User: The target is a phage head-tail connector protein from Eubacteriales.

Target sequence: MDNLERLKLRTNEPDEAILEDCLESAKAAIMARRYPFQEWPEELESRYLDLQFRVALAIYNKQGGEFETAHTENGVSRSYGSEGIPQELLLEITPMGKVTN

Starting minibinder: SQEERNEARLAELKMLEAMILKKLEKVFGKENVKVRAMLDMIPLEVNGEVYIIDKQNVEDVRKELSKKLSKKQMKALEELFEVAKTLQ

Backbone model:
């Protein structure tokens, strides 16, 4: 089951373009942490595909939560890079680097 | 909330990164050093080599770099190592 289908099952979102945008945002967040100084490959490594779904869902739920509760989370929805993604999800990403030891 | 604390901390880290990077560029050359601080790690590229610095490995990275860098360059990195000790 691909990640768009997984998001459709987990959300009440009728607009696939919104879910696709969450998936692209999740892909970029993972790539930024995986490749801090390297060129990004075209596709995510297969081991991060499930993480992409979970990150995309977190992004989507944050946007929806902000819509319903805009009073206290205004600053939270702005410019999320990796900052609005639960840290536990980011910790699953092993950054590429040369330091051994 | 935890998300608000993380956002504030990341903003602080990015300010520290910007100040530290300016100093590093003067010592290493602008094209020879890059930094990208995150909540739990600081990727550092010096002279084309990438080091992923976190709270647990700061001293290992310091030791490794001391074998390759001058005393002046190592002194310039001291603030970065101190920031790394405060990571999540």
């Amino acid at each position: 089951m691909d990640n768009l289908e997984r998001l459709k099952l987990r959300t009440n979102e009728p607009d696939e373009a919104i879910l696709e945008d969450c998936l692209e945002s999740a892909k970029a967040a993972i790539m930024a942490r995986r490749y801090p100084f390297q060129e990004w490959p075209e596709e995510l490594e297969s081991r991060y595909l499930d993480l992409q779904f979970r990150v995309a869902l977190a992004i989507y739920n944050k946007q929806g939560g902000e819509f319903e509760t805009a009073h206290t989370e205004n600053g939270v929805s702005r410019s999320y890079g990796s900052e609005g993604i639960p840290q536990e999800l980011l910790l699953e990403i092993t950054p590429m680097g040369k330091v051994t030891n | 909330s935890q998300e608000e604390r993380n956002e504030a901390r990341l903003a602080e880290l990015k300010m520290l990164e910007a100040m530290i990077l300016k100093k590093l560029e003067k010592v290493f050359g602008k094209e020879n050093v890059k930094v990208r601080a995150m909540l739990d790690m600081i990727p550092l590229e010096v002279n084309g080599e990438v080091y992923i610095i976190d709270k647990q490995n700061v001293e290992d990275v310091r030791k490794e770099l001391s074998k390759k860098l001058s005393k002046k360059q190592m002194k310039a990195l001291e603030e970065l190592f101190e920031v790394a000790k405060t990571l999540q």

All structures and binding effects discussed here come solely from computation. What does E3D/D40E do?

Expert: Predicted binding is about the same. In the starting template, the binder's E3, in helix 1, forms a salt bridge with target K62. Its loop residue D40 pairs with target R33, hydrogen-bonds to Q87 and rests against L91. Both replacements keep the charge but change its reach, and neither holds a steady contact. The pose shifts, and binder L39 leaves target Q87. These losses don't explain the unchanged outcome, and the template stays.

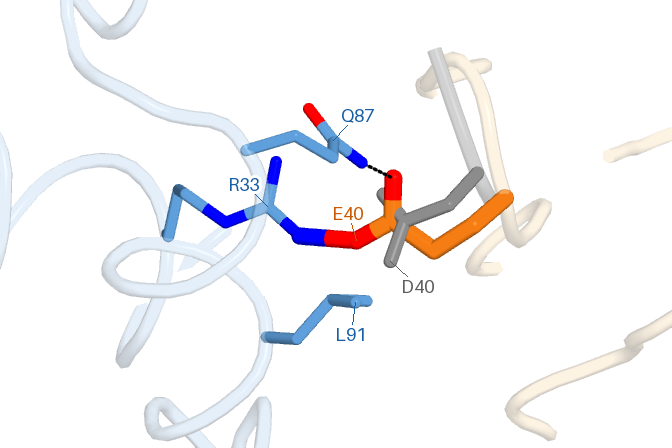
D40E with target R33, Q87 and L91, showing the old side chain in gray, the new one in orange and target residues in blue. In every panel, a dashed line is a polar contact in that particular model; the text counts only contacts that most of the models share.

User: What about E45F/Y51Q?

Expert: The predicted effect is strongly negative. In the template, E45 in strand 2 lies against target F37, while Y51 in strand 3 has no steady target contact. The variant cannot be placed with confidence. The phenylalanine might crowd F37, or losing the tyrosine might unsettle the binder's strands, but the two mutations cannot be separated.

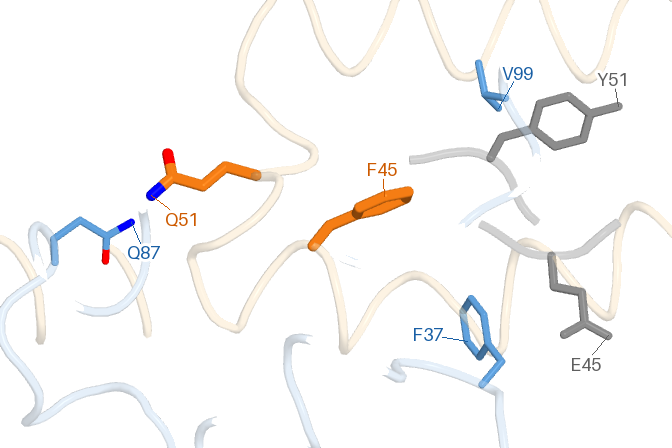
E45F/Y51Q laid onto the template's pose, with target F37, Q87 and V99.

User: How does L44S fare?

Expert: It is computed to be highly unfavorable, with no reliable pose. L44, in strand 2, only grazes target F37, so direct contact explains little. A large nonpolar side chain may support the strand and its interface residues in a way that a small, polar serine cannot.

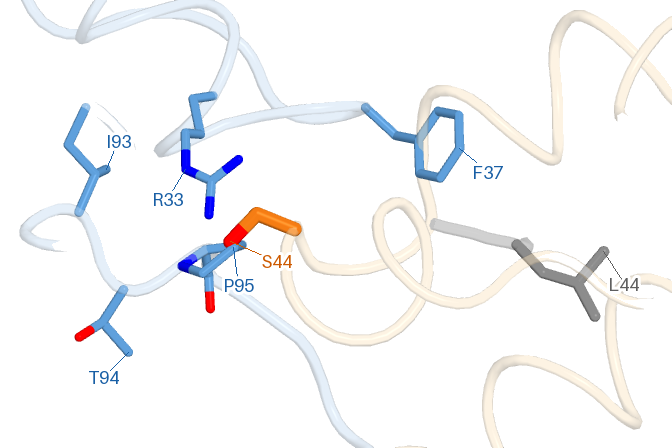
L44S laid onto the template's pose, with target R33, F37, I93, T94 and P95.

User: And D40E/V50Q?

Expert: Predicted binding is much weaker, and the pose becomes uncertain. Besides altering D40's link to target R33, this replaces a strand 3 valine that nestles against target F37 and G97 and makes backbone hydrogen bonds with K98 and V99. Valine suits both a strand and a nonpolar surface better than glutamine does. Since D40E was tolerated alongside E3D, V50Q is the likelier cause, though it is not isolated here.

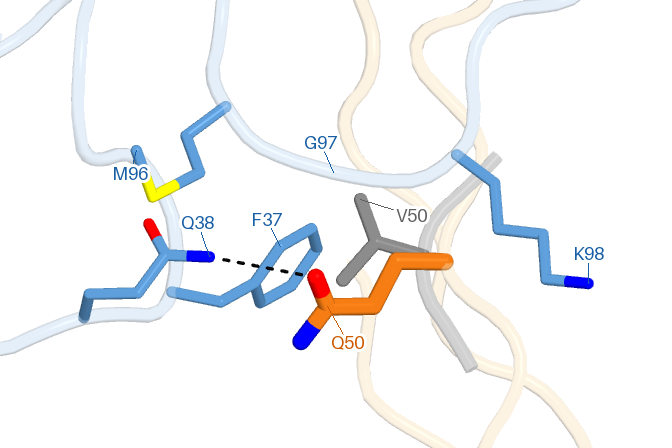
V50Q with target F37, Q38, M96, G97 and K98.

User: What happens with V50Y?

Expert: The predicted effect is negative, again without a dependable pose. Tyrosine offers an aromatic partner for target F37, but it is far bulkier than valine. The space by F37 and G97 probably favors a compact, nonpolar side chain that lets the backbones pair. V50 stays.

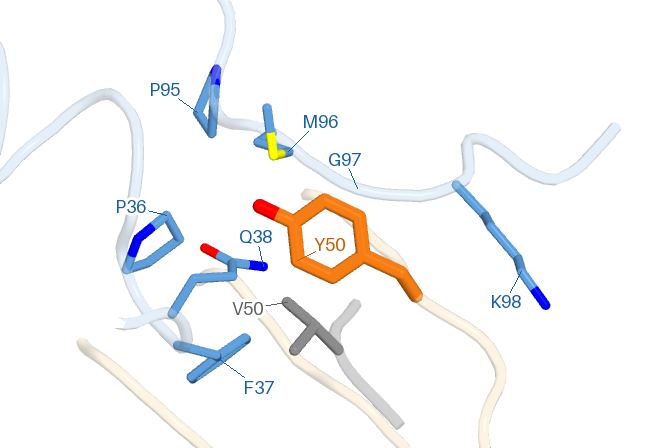
V50Y with target P36, F37, Q38, P95, M96, G97 and K98.

User: What does D60H do?

Expert: The computed effect is roughly neutral. D60, in the binder's helix 2, just brushes target N101 at the chain's end. Histidine leans on target T100 instead, but that contact brings no clear gain, so the template is unchanged.

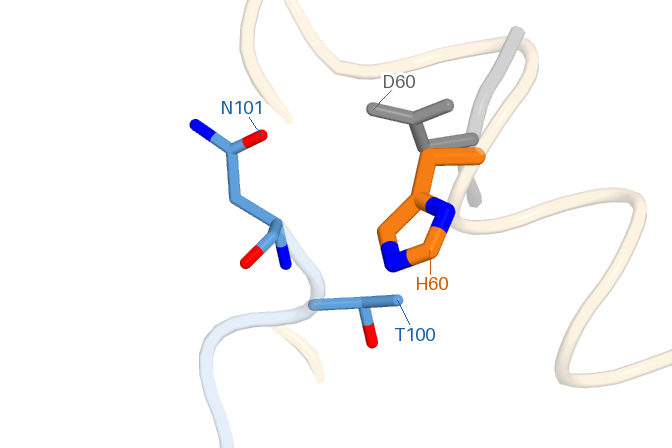
D60H with target T100 and N101.

User: And D40K?

Expert: Predicted binding hardly changes. Reversing the charge gives up the loop's contacts with target R33, Q87 and L91, and the binder adopts a different pose in which K40 forms a salt bridge with target E83. The new pairing may offset the loss, though it belongs to another arrangement of the complex. The template keeps D40.

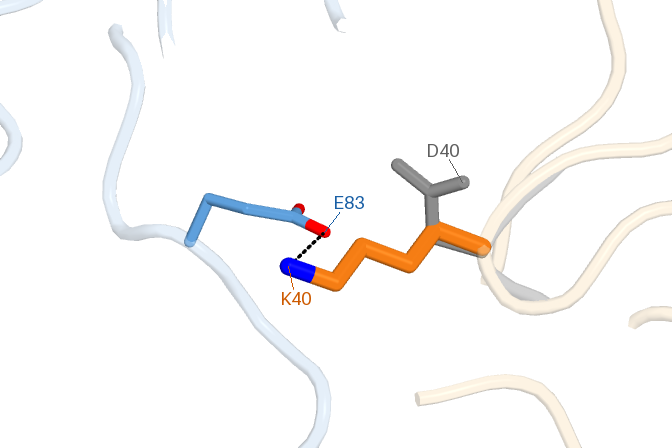
D40K with target E83, the old binder laid onto the new pose.

User: What comes of G48Y?

Expert: It is computed to be very unfavorable, and no trustworthy pose emerges. G48 sits in the loop between strands 2 and 3 and makes only glancing contact with target K98. Glycine allows backbone angles that other residues resist, so tyrosine may distort the turn that positions both strands.

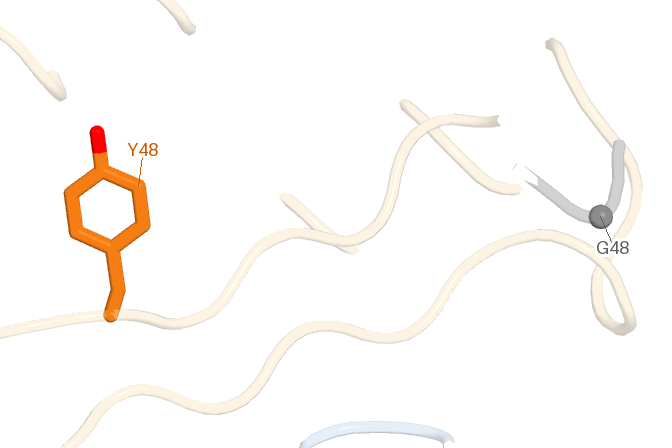
G48Y laid onto the template's pose, with no target residue close enough to be drawn.

User: How about D60N?

Expert: The predicted effect is positive. Where aspartate scarcely reached target N101, asparagine sits against both T100 and N101 and hydrogen-bonds to the N101 backbone. It keeps aspartate's size while dropping the charge and adding a hydrogen-bond donor, which plausibly suits the target's tail. Histidine reached T100 without that bond and brought no gain. Although binder L39 loses touch with target Q87, this variant becomes the template.

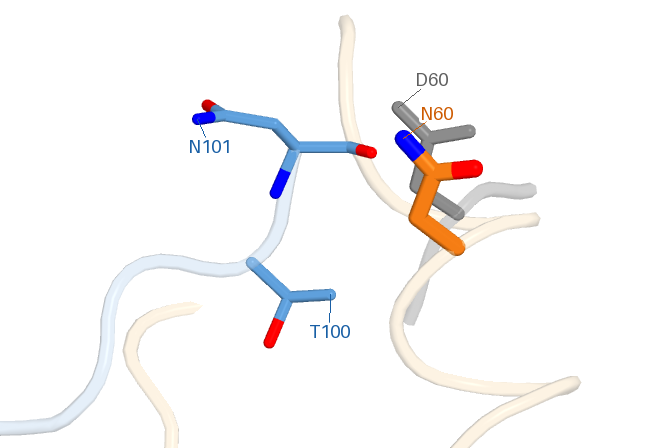
D60N with target T100 and N101.

User: What does M38Y do on that template?

Expert: Predicted binding is weaker. The binder's loop residue M38 lies against target R33, whereas tyrosine loses that contact and only skims target P36. A flexible methionine can presumably follow the arginine side chain more closely than a rigid ring can.

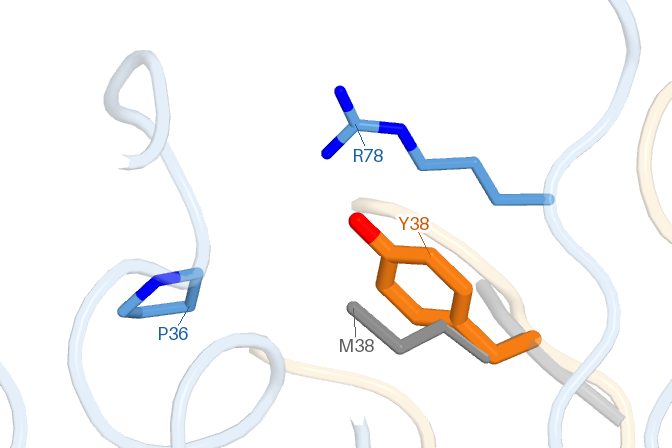
M38Y with target P36 and R78, the old binder laid onto the new pose.

User: And I52T?

Expert: This is computed to be unfavorable. In the current template, I52 in strand 3 fits against target P95, G97 and V99 and makes a backbone hydrogen bond with K98. Threonine retains that bond but loses the packing. It is branched like isoleucine, yet smaller and more polar, which suggests that this site needs nonpolar bulk as well as backbone pairing.

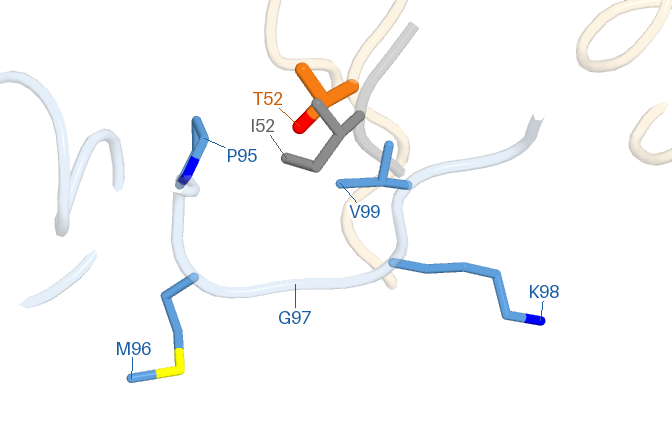
I52T with target P95, M96, G97, K98 and V99.

User: What is the effect of M41L?

Expert: Predicted binding is stronger. This binder loop position rests on target P95 with either side chain, and neighboring L39 regains its contact with target Q87. Leucine is branched and less flexible than methionine, so it may steady the loop while still presenting a nonpolar face to the proline. The template now carries M41L and D60N.

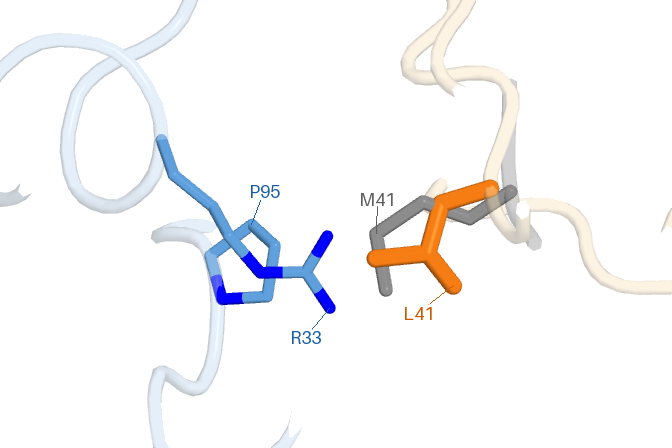
M41L with target R33 and P95.

User: How does M38Y behave with L41 in place?

Expert: The predicted effect is negative, this time by a wide margin. The contact between binder M38 and target R33 disappears, and the binder takes a different pose with Y38 against target Y80. That aromatic contact apparently cannot make up for the original arrangement. On both templates, methionine is preferred.

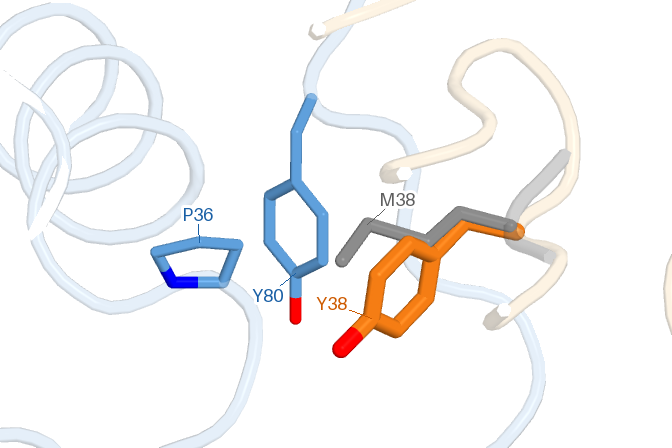
M38Y with target P36 and Y80, the old binder laid onto the new pose.

User: What about L41M/Y51E?

Expert: Predicted binding is far weaker. The restored methionine moves from target P95 to A32 and R33. Y51 only brushed target K98 and T100, while E51 forms a salt bridge with K98. The pose shifts, adding hydrogen bonds from binder R36 and V50 to the target backbone and bringing binder E49 against target V99. However, binder E3 loses its salt bridge to K62, and binder R36 and M38 lose their packing with target P36 and R33. Undoing M41L probably accounts for part of the drop, and Y51E may add to it despite its new charge pair.

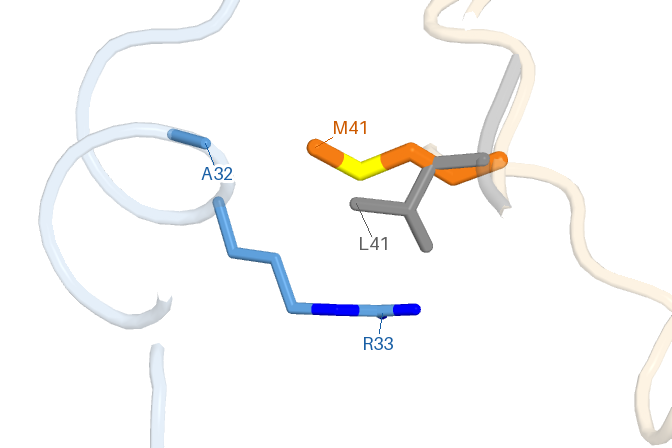
L41M with target A32 and R33, the old binder laid onto the new pose.

User: And P43N/N57S?

Expert: The pair is computed to be unfavorable. In strand 2, N43 keeps proline's contacts with target P36 and F37 and adds hydrogen bonds to the backbone of A32 and P36. In helix 2, N57 touched target T100 and hydrogen-bonded to its backbone, but the shorter serine makes no lasting contact. Binder N60 also loses its bond to N101, I52 leaves V99, and L39 leaves Q87. A looser hold on the target's tail may outweigh the new bonds, though neither mutation is tested alone.

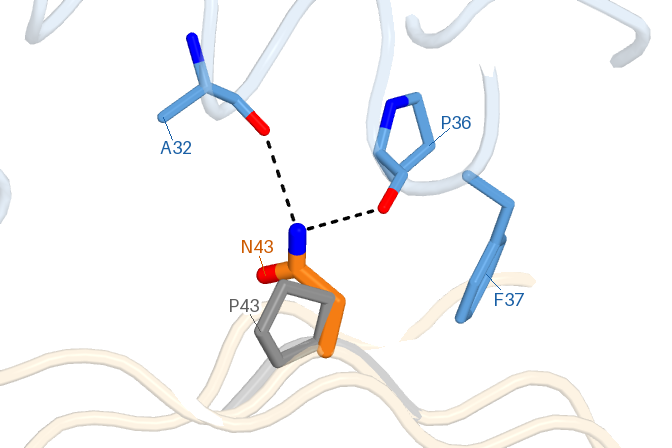
P43N with target A32, P36 and F37, the old binder laid onto the new pose.

User: What does I52E do?

Expert: The predicted effect is sharply negative, leaving the pose unresolved. In this template, I52 lies along target P95, G97, K98 and V99. Despite the nearby lysine, glutamate would put a charge against a largely nonpolar surface, probably at a high cost in lost hydration. That agrees with the result for threonine.

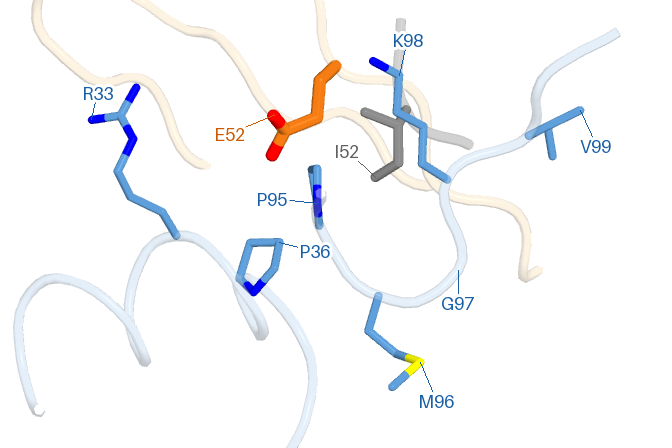
I52E with target R33, P36, P95, M96, G97, K98 and V99.

User: How does E45I/I52Q turn out?

Expert: Predicted binding is much weaker, and the binder has no well-defined placement. Isoleucine at 45 could in principle suit target F37, which E45 touches, but glutamine at 52 again puts a polar group beside target P95 and V99. The other results at 52 make I52Q the natural suspect, although E45I may contribute.

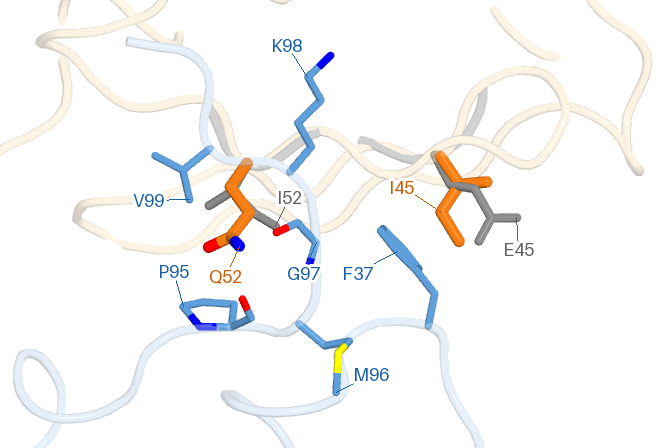
E45I/I52Q laid onto the template's pose, with target F37, P95, M96, G97, K98 and V99.

User: And L44E?

Expert: It is computed to be strongly unfavorable, with no convincing pose. L44 still makes only slight contact with target F37, yet glutamate is tolerated as poorly as serine. Glutamate is much closer to leucine in size, so the shared problem seems to be the loss of nonpolar character.

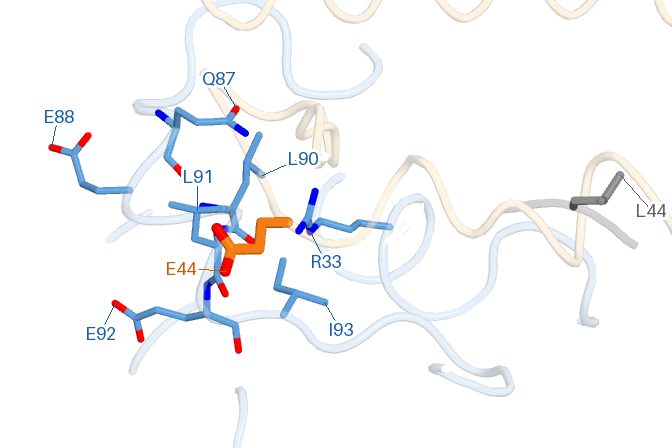
L44E laid onto the template's pose, with target R33, Q87, E88, L90, L91, E92 and I93.

User: What happens with P43A/L44M?

Expert: The predicted effect is positive. A43 sits against target P36 and F37 as proline did, and M44, like leucine, only grazes F37. Binder R36 loses its packing with target P36, and N60 its packing with T100, so the contacts don't explain the gain. Alanine may ease the strand's backbone while methionine preserves the nonpolar bulk at 44, but neither can be credited alone. This variant becomes the template.

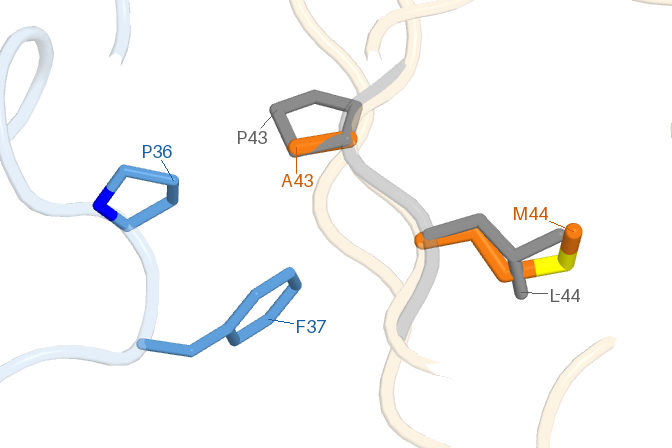
P43A/L44M with target P36 and F37.

User: Which design is best overall, and what does this target want from a binder?

Expert: The best is M41L/P43A/L44M/D60N, with a confidently modelled interface and much stronger predicted binding than the starting design.

Final sequence: SQEERNEARLAELKMLEAMILKKLEKVFGKENVKVRAMLDLIAMEVNGEVYIIDKQNVENVRKELSKKLSKKQMKALEELFEVAKTLQ

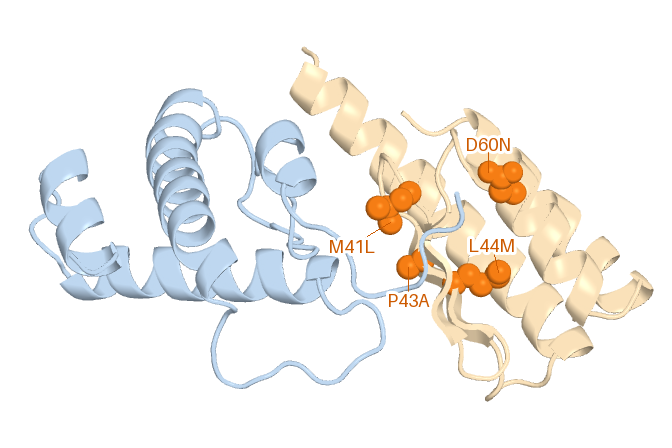
The whole final complex, with the target pale blue, the binder pale orange and side chains that differ from the start as orange spheres.

The predictions favor a binder whose strand 3 pairs with the target backbone at K98, with compact, nonpolar V50 against target F37 and G97 and hydrophobic I52 along P95 to V99. Target F37 is also surrounded by binder K34, R36, A43 and E45. In the binder's loop, the preferred residues are flexible methionine at 38 against target R33 and leucine at 41 against P95. D40 pairs with target R33 and E3 with K62, though both appear replaceable.

Near the target's tail, the predictions favor neutral asparagine at binder position 60. In the final model, N57 hydrogen-bonds to the target T100 backbone, and E64 engages K98 and T100. Like charges remain close together at binder E7 and target E83, and at binder K68 and target K98, with untested effects.

The predictions also favor keeping a large nonpolar residue at 44, glycine at 48 and possibly tyrosine at 51, even though these hardly touch the target. They argue against polar or charged side chains at 44 and 52, tyrosine at 38, 48 or 50, and trading an established fit for a new salt bridge or hydrogen bond.